Reshaping a nanobody against a bacterial MarR-type protein

The target is a bacterial HTH marR-type domain-containing protein: MCRRLERLFGDRIQSHLSTLGYDDVPAAAVSLLPLLEGKGVRPVTLANKLKISKQAVQQSLKPLETSKYVETVPDPTDGRGKLVKLTESGDTLLKTMHKVKQSVQDELRSQIGKKTFKKMEESLNEIEAILDPGIHD

The starting binder is a nanobody: QVQLVESGGGLVQAGGSLRLSCAASGIIFRLAVMAWYRQDPGKQRALVARIMKSGTAFYDDSVKGRFTISRDNAKNTVHLQMNSLKPEDTAVYYCNALDVELTEAYWGQGTQVTVSS

Modelled complex:
Amino acid sequence: MCRRLERLFGDRIQSHLSTLGYDDVPAAAVSLLPLLEGKGVRPVTLANKLKISKQAVQQSLKPLETSKYVETVPDPTDGRGKLVKLTESGDTLLKTMHKVKQSVQDELRSQIGKKTFKKMEESLNEIEAILDPGIHD
Amino acid sequence: QVQLVESGGGLVQAGGSLRLSCAASGIIFRLAVMAWYRQDPGKQRALVARIMKSGTAFYDDSVKGRFTISRDNAKNTVHLQMNSLKPEDTAVYYCNALDVELTEAYWGQGTQVTVSS
Repeated sequence: MCRRLERLFGDRIQSHLSTLGYDDVPAAAVSLLPLLEGKGVRPVTLANKLKISKQAVQQSLKPLETSKYVETVPDPTDGRGKLVKLTESGDTLLKTMHKVKQSVQDELRSQIGKKTFKKMEESLNEIEAILDPGIHD
Repeated sequence: QVQLVESGGGLVQAGGSLRLSCAASGIIFRLAVMAWYRQDPGKQRALVARIMKSGTAFYDDSVKGRFTISRDNAKNTVHLQMNSLKPEDTAVYYCNALDVELTEAYWGQGTQVTVSS
């Protein structure tokens, strides 16, 4: 059920993005772009946060680089490292995705009611805290 | 009422140049993200170039180095300078304006570009 809901929610977001001209947003954008806000992130940090291999991170980043949503830059605090960061186009896509996500949530809230939707969100947050006790484990 | 009107399309020989223009009205132009898309018959439309509010430009790899997008906020226009045209550049070209804050996009009617070999 959770994987089906995640897919259905993602499909709804993609449909809205298409109406705005984002016809082919890479699937990785939903999970990766929010992690890249700010000064950029080392690929190993992405791998740790997503609990996937470094190779899987590189495979996910490639379409985003091809579409010019992300770029790799030298790490100014460590001359041996590199950071992945948003381009201006990637930042605009991320802002647009946030607004579209809110629009989809507003549609759902209006159909099932504010109280029901809030209880659903609270329950999901509690379940997430139980299942993801943090990176220290 | 928002209107985007494209002009400057036409027929040109391979290796030639065209300059597309898009005049916008009914939007706060300086705040919009402007873009050019192309569409081939029976295919999904594809991004050609995008220009941010800041003037930063992004290009599809197939046109990089040959096409230049620019904007004139005083005249509410966006342009696409198309150089070294190839037959595969033949398509209908559409102007697009995106208002991120309103989550609204607007499209022109399109202008035909035809490149003969």

The site spans the target's Ser18 to Asp23, a loop carrying Lys68 and Tyr69, and a mostly helical stretch from Thr87 to Val100. The nanobody's framework meets the target's Ser18, Gly21, Asp23 and Lys68, its CDR2 loop gathers around Glu88 and Ser89, and its CDR3 reaches Leu20, Tyr22, Lys95 and Lys99. Residues are numbered sequentially along each chain, without an antibody scheme. All structures and binding effects here are computed, not measured.

1. The first step changes the nanobody's methionine 52 to aspartate and alanine 105 to phenylalanine. Met52 rests against the target's Glu88, Ser89 and Thr92, and Ala105 against its Leu20. The pair is predicted to be severely damaging. No reliable bound arrangement emerges, so the reasons are guesses: aspartate may repel Glu88, or phenylalanine may crowd Leu20.

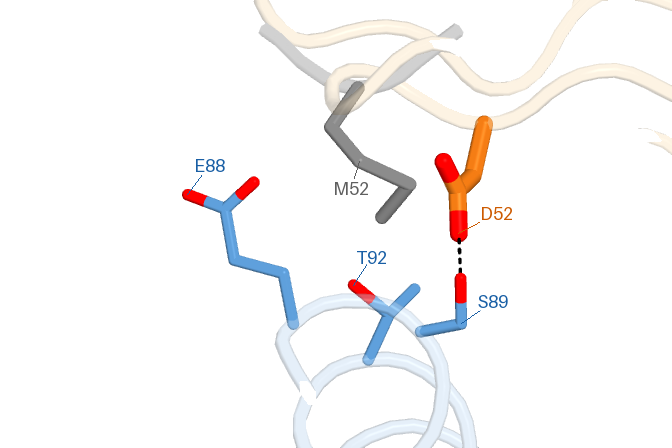
Methionine 52 to aspartate, with the old side chain in gray, the new one in orange, and the target's Glu88, Ser89 and Thr92 in blue. Each close-up shows one of several predicted models, with close polar atoms joined by dashes; the text goes by what most predictions agree on, which may be fewer bonds.

2. In CDR3, the mutations are asparagine 96 to glycine and valine 100 to leucine. Asn96 grazes the target's Leu20, while the valine lies against its Lys95 and Lys99. Heavy damage is predicted, and the nanobody cannot be placed with confidence. Glycine might loosen the base of the loop, or the longer leucine might fit poorly against the helix.

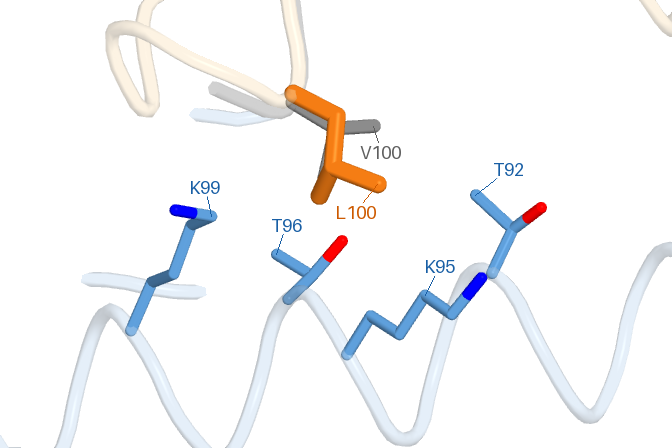
Valine 100 to leucine, beside the target's Thr92, Lys95, Thr96 and Lys99.

3. Next come valine 100 to threonine and threonine 103 to tryptophan, replacing side chains that touch the target's Lys95 and Lys99, and its Leu20, respectively. This step is predicted to be damaging. Trp103 lies on the target's Lys95, Thr96 and Lys99, but Thr100 has no steady partner, and the nanobody's Arg45 and Arg50 lose hydrogen bonds. The large ring may gain its contacts by shifting the whole binder.

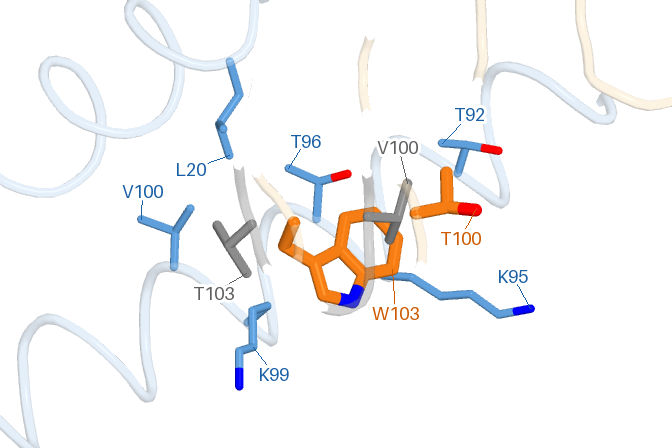
Threonine 103 to tryptophan and valine 100 to threonine, with target residues including Leu20, Lys95, Thr96 and Lys99.

4. Still on the starting sequence, this step takes alanine 32 to leucine in CDR1 and tyrosine 59 to asparagine in CDR2. Ala32 has no lasting target contact, and Tyr59 only brushes the target's Lys68. The change is predicted to be advantageous, and both mutations enter the working design. The new residues touch as little as the old ones, so contacts do not explain the gain.

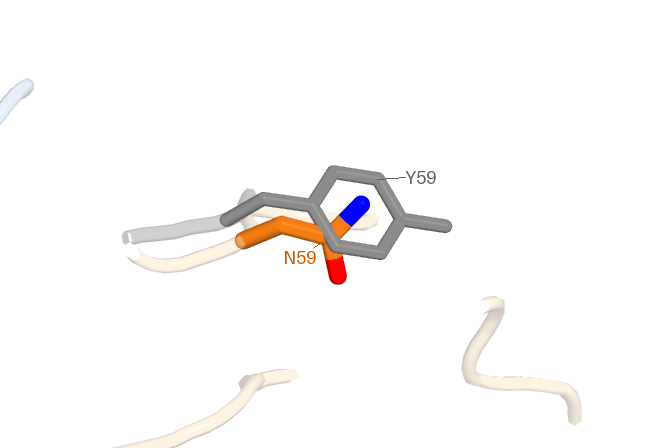
Tyrosine 59 to asparagine, with no target residue near enough to draw.

5. Serine 54 to arginine is paired with asparagine 59 to valine. Ser54 hydrogen-bonds to the target's Glu88, while Asn59 skims its Lys68. Against the working design, the pair is predicted to be strongly damaging. Arg54 hardly reaches Glu88, Val59 has no steady contact, and the nanobody's Phe58 leaves the target's Thr87 and Ser89. Despite its complementary charge, arginine may be too long to replace a short hydroxyl side chain.

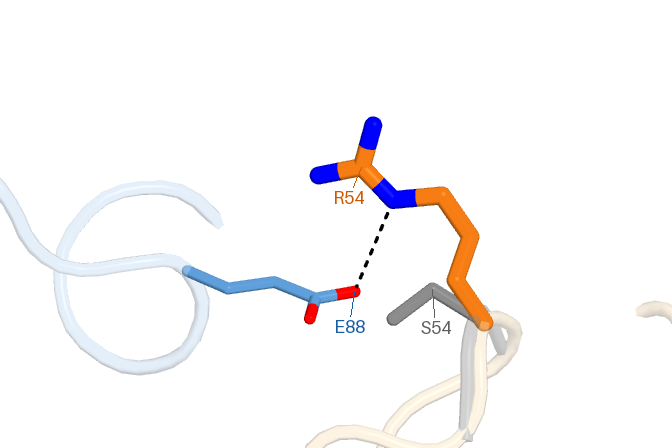
Serine 54 to arginine, next to the target's Glu88.

6. The step mutates arginine 50 to asparagine and methionine 52 to alanine. In the working design, Arg50 lightly touches the target's Tyr22, Tyr69 and Ser89, and Met52 leans on its Glu88 and Ser89. The prediction is of severe damage, with no dependable model of the complex. Shortening both side chains may leave a hollow in the interface.

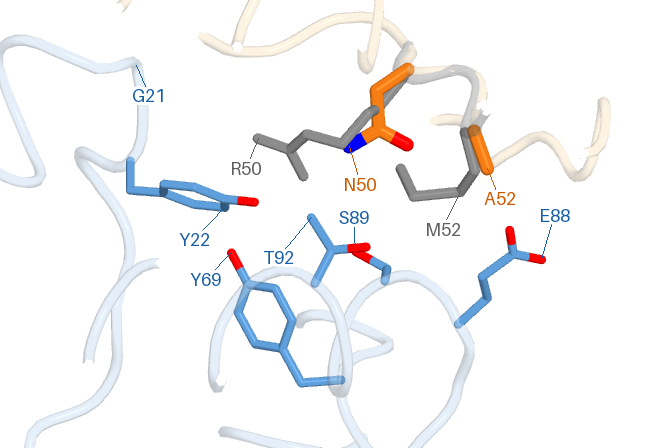
Methionine 52 to alanine and arginine 50 to asparagine, overlaid on the earlier pose near the target's Tyr22, Tyr69, Glu88 and Ser89.

7. Methionine 34 to leucine comes with threonine 103 to valine. Met34 makes no steady target contact, and Thr103 now sits against the target's Lys99. This combination is predicted to be advantageous and joins the working design. Val103 keeps Lys99 and adds the target's His16 and Leu20. Trading a hydroxyl for a methyl plausibly suits these partly nonpolar neighbors, though Leu34, still out of contact, could contribute from within the fold.

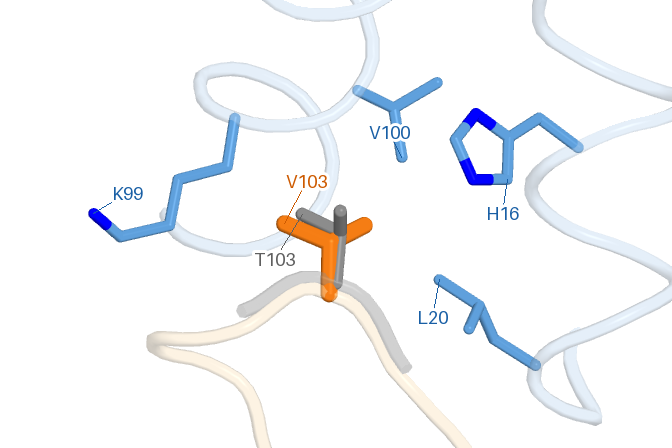
Threonine 103 to valine, among the target's His16, Leu20, Lys99 and Val100.

8. Here the mutations are phenylalanine 58 to tyrosine and valine 100 to isoleucine. Phe58 covers the target's Lys68, Thr87 and Ser89, while the valine meets its Lys95 and Thr96. Together they are predicted to be damaging. Tyr58 hydrogen-bonds to the target backbone at Glu88 and Ser89 but gives up Lys68 and Thr87, and Ile100 moves onto the target's Thr92. The new bonds may not repay the lost packing.

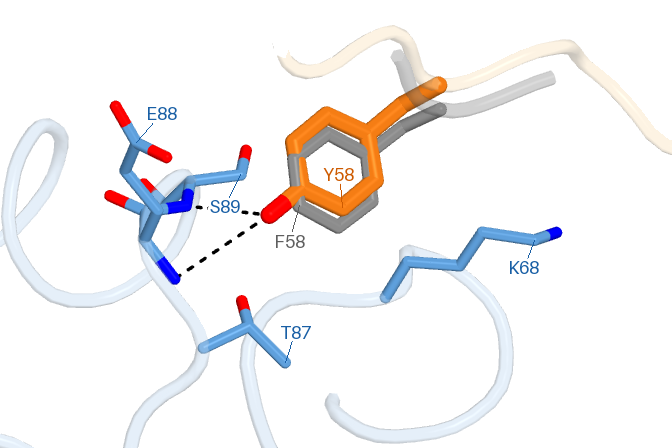
Phenylalanine 58 to tyrosine, beside the target's Lys68, Thr87, Glu88 and Ser89.

9. This step tries arginine 50 to serine and methionine 52 to leucine. The arginine has glancing contact with the target's Tyr22, Tyr69 and Ser89, and the methionine lies across its Glu88, Ser89 and Thr92. The swap is predicted to be highly damaging and yields no trustworthy placement. Serine lacks arginine's reach, and branched leucine may not follow the helix as flexible methionine can.

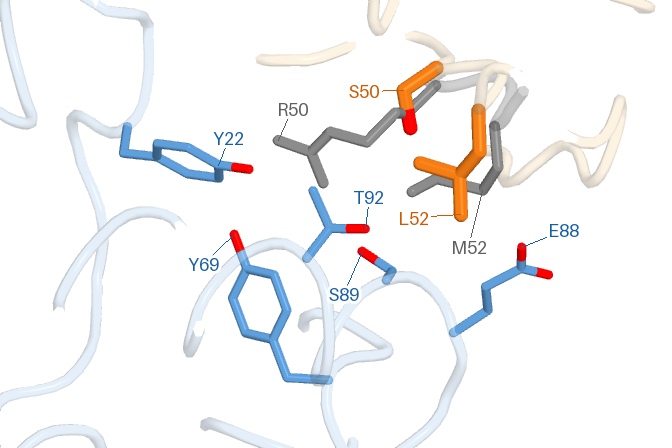
Methionine 52 to leucine and arginine 50 to serine, with the target's Tyr22, Tyr69, Glu88, Ser89 and Thr92.

10. Arginine 50 to tyrosine is combined with leucine 98 to phenylalanine. Arg50 has the same light contacts, and Leu98 nestles against the target's Leu20 and Tyr22. Predicted binding suffers severe damage, and the bound position becomes uncertain. Both positions border Tyr22, where there may be too little room for added rings.

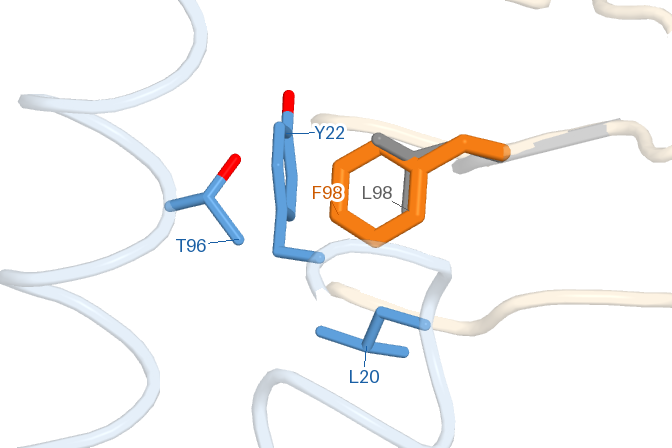
Leucine 98 to phenylalanine, overlaid on the earlier pose with the target's Leu20, Tyr22 and Thr96.

11. In CDR3, the step changes leucine 102 to arginine and glutamate 104 to valine. Leu102 has no stable partner on the target, and Glu104 just grazes the target's Leu20. The pair is predicted to be advantageous, and the working design keeps both. Arg102 remains out of contact and Val104 is equally marginal, leaving the gain unexplained by contacts. A change in the loop's charge or shape is one possibility.

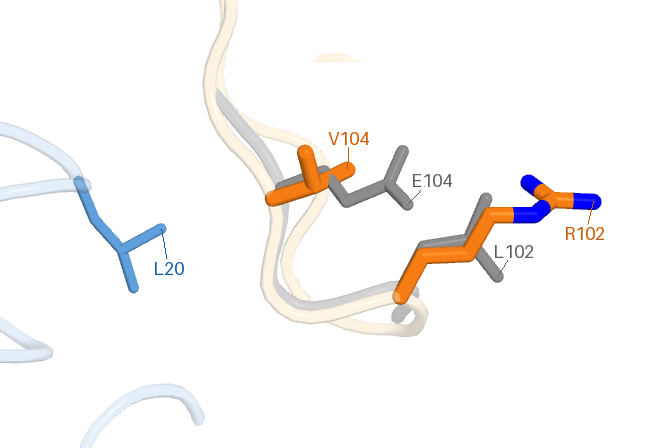
Glutamate 104 to valine and leucine 102 to arginine, with the target's Leu20.

12. Lysine 53 to arginine accompanies phenylalanine 58 to threonine. Lys53 brushes the target's Glu88, while Phe58 spans its Lys68, Thr87, Glu88 and Ser89. The result is predicted to be damaging. Arg53 stays peripheral, Thr58 retains only Lys68, and the nanobody's Arg50 loses its hydrogen bond to Ser89. Loss of the broad aromatic face seems the likelier cause, though the step does not isolate it.

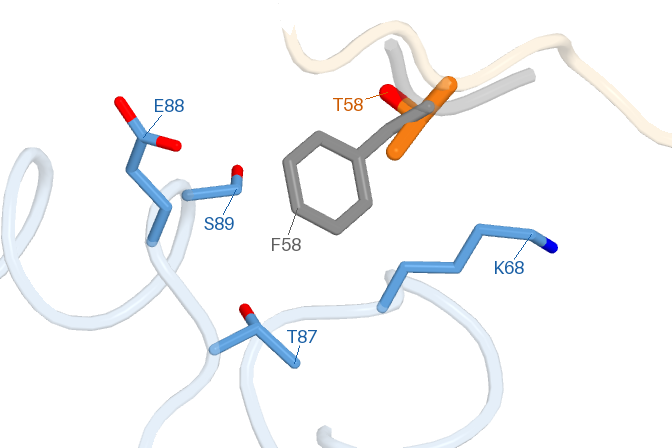
Phenylalanine 58 to threonine, beside the target's Lys68, Thr87, Glu88 and Ser89.

13. The mutations are arginine 50 to glycine and asparagine 59 to glycine. Arg50 now rests on the target's Tyr22 and hydrogen-bonds to its Ser89, while Asn59 skims its Lys68. This step is predicted to be very damaging. Gly50 makes no steady contact, Gly59 still skims Lys68, and the nanobody's Phe58 slips off the target's Thr87 and Glu88. Besides removing arginine's contacts, the glycines may make CDR2 too flexible.

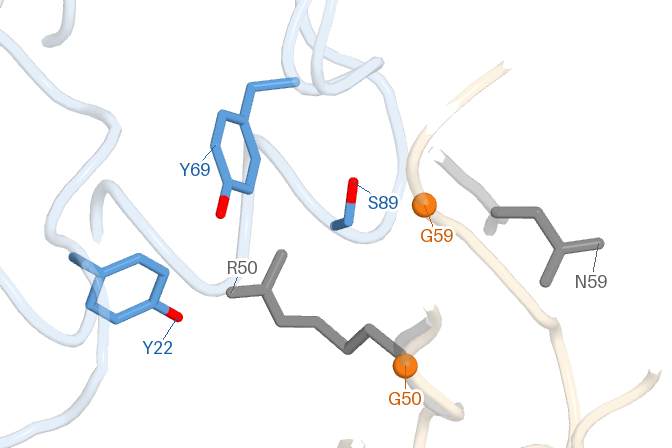
Arginine 50 to glycine and asparagine 59 to glycine, with the target's Tyr22, Tyr69 and Ser89.

14. Threonine 56 to leucine is tried with asparagine 96 to aspartate. Thr56 hydrogen-bonds to the target's Glu88, and Asn96 lies at the fringe of its Leu20. Severe damage is predicted. Leucine's side chain cannot make that bond, the nanobody's Arg50 and Phe58 also lose contacts, and Asp96 remains at the fringe. The missing hydroxyl is a likely cause, although a charge near Leu20 could also hurt.

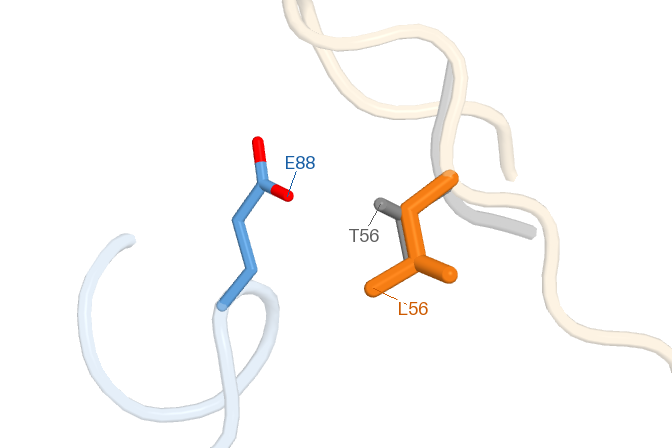
Threonine 56 to leucine, next to the target's Glu88.

15. This step takes threonine 56 to proline and valine 100 to histidine. The threonine bonds to the target's Glu88, and the valine sits on its Lys95 and Thr96. The pair is predicted to be strongly damaging. Pro56 touches Glu88 without a hydrogen bond, His100 meets the target's Thr92 and Lys95, and Arg50 and Phe58 on the nanobody lose the same contacts as in step 14. That repetition suggests Thr56 helps hold CDR2 in place.

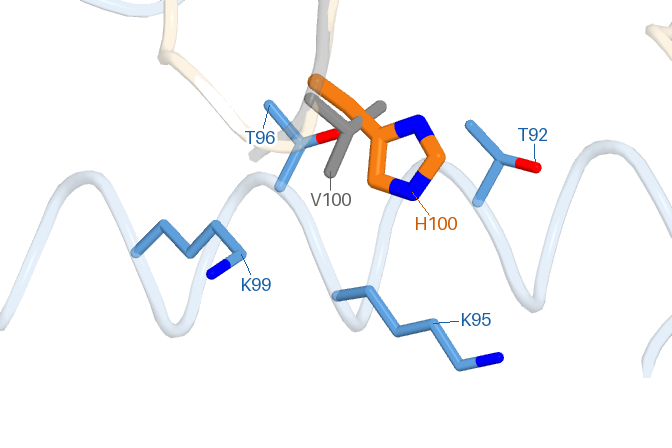
Valine 100 to histidine, beside the target's Thr92, Lys95, Thr96 and Lys99.

The best design is the working design from step 11: QVQLVESGGGLVQAGGSLRLSCAASGIIFRLLVLAWYRQDPGKQRALVARIMKSGTAFNDDSVKGRFTISRDNAKNTVHLQMNSLKPEDTAVYYCNALDVERVVAYWGQGTQVTVSS

It carries alanine 32 to leucine, methionine 34 to leucine, tyrosine 59 to asparagine, leucine 102 to arginine, threonine 103 to valine and glutamate 104 to valine. Together these are predicted to be highly advantageous over the start, with moderate confidence in the modelled interface.

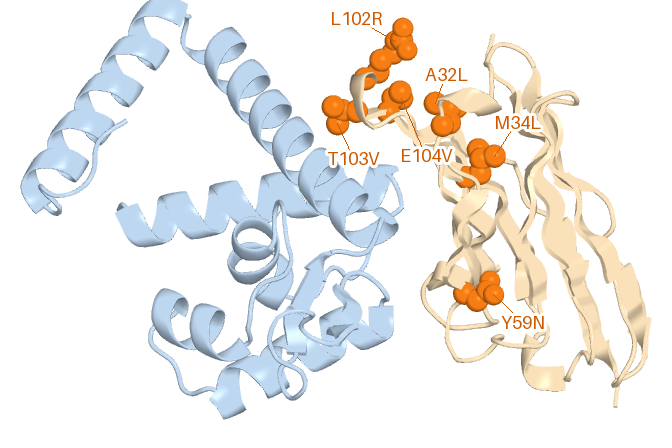
The final complex, with the target in pale blue, the binder in pale orange, and side chains that differ from the start as orange spheres.

The predictions favor a binder that keeps CDR2 fitted around the target's Glu88 and Ser89. That means short hydroxyl side chains at 54 and 56 to bond with Glu88, flexible methionine at 52, phenylalanine at 58, and arginine at 50 to reach the target's Tyr22 and Ser89. In CDR3, they favor modest nonpolar side chains: Leu98 and Ala105 against the target's Leu20, and valines at 100 and 103 along the helix bearing its Lys95 and Lys99.

The model also includes hydrogen bonds from the nanobody's Tyr37, Arg45 and Trp107 to the target backbone, and salt bridges from its Arg45, Asp61 and Glu101 to the target's Asp23, Lys68 and Lys99, respectively. No step tests these positions.

Because mutations come in pairs, lessons about single residues remain inferences. With that caution, the predictions favor tuning the edges of the interface, and they disfavor replacing Arg50 or Met52, removing the hydroxyls facing the target's Glu88, or enlarging the CDR3 side chains that already fit.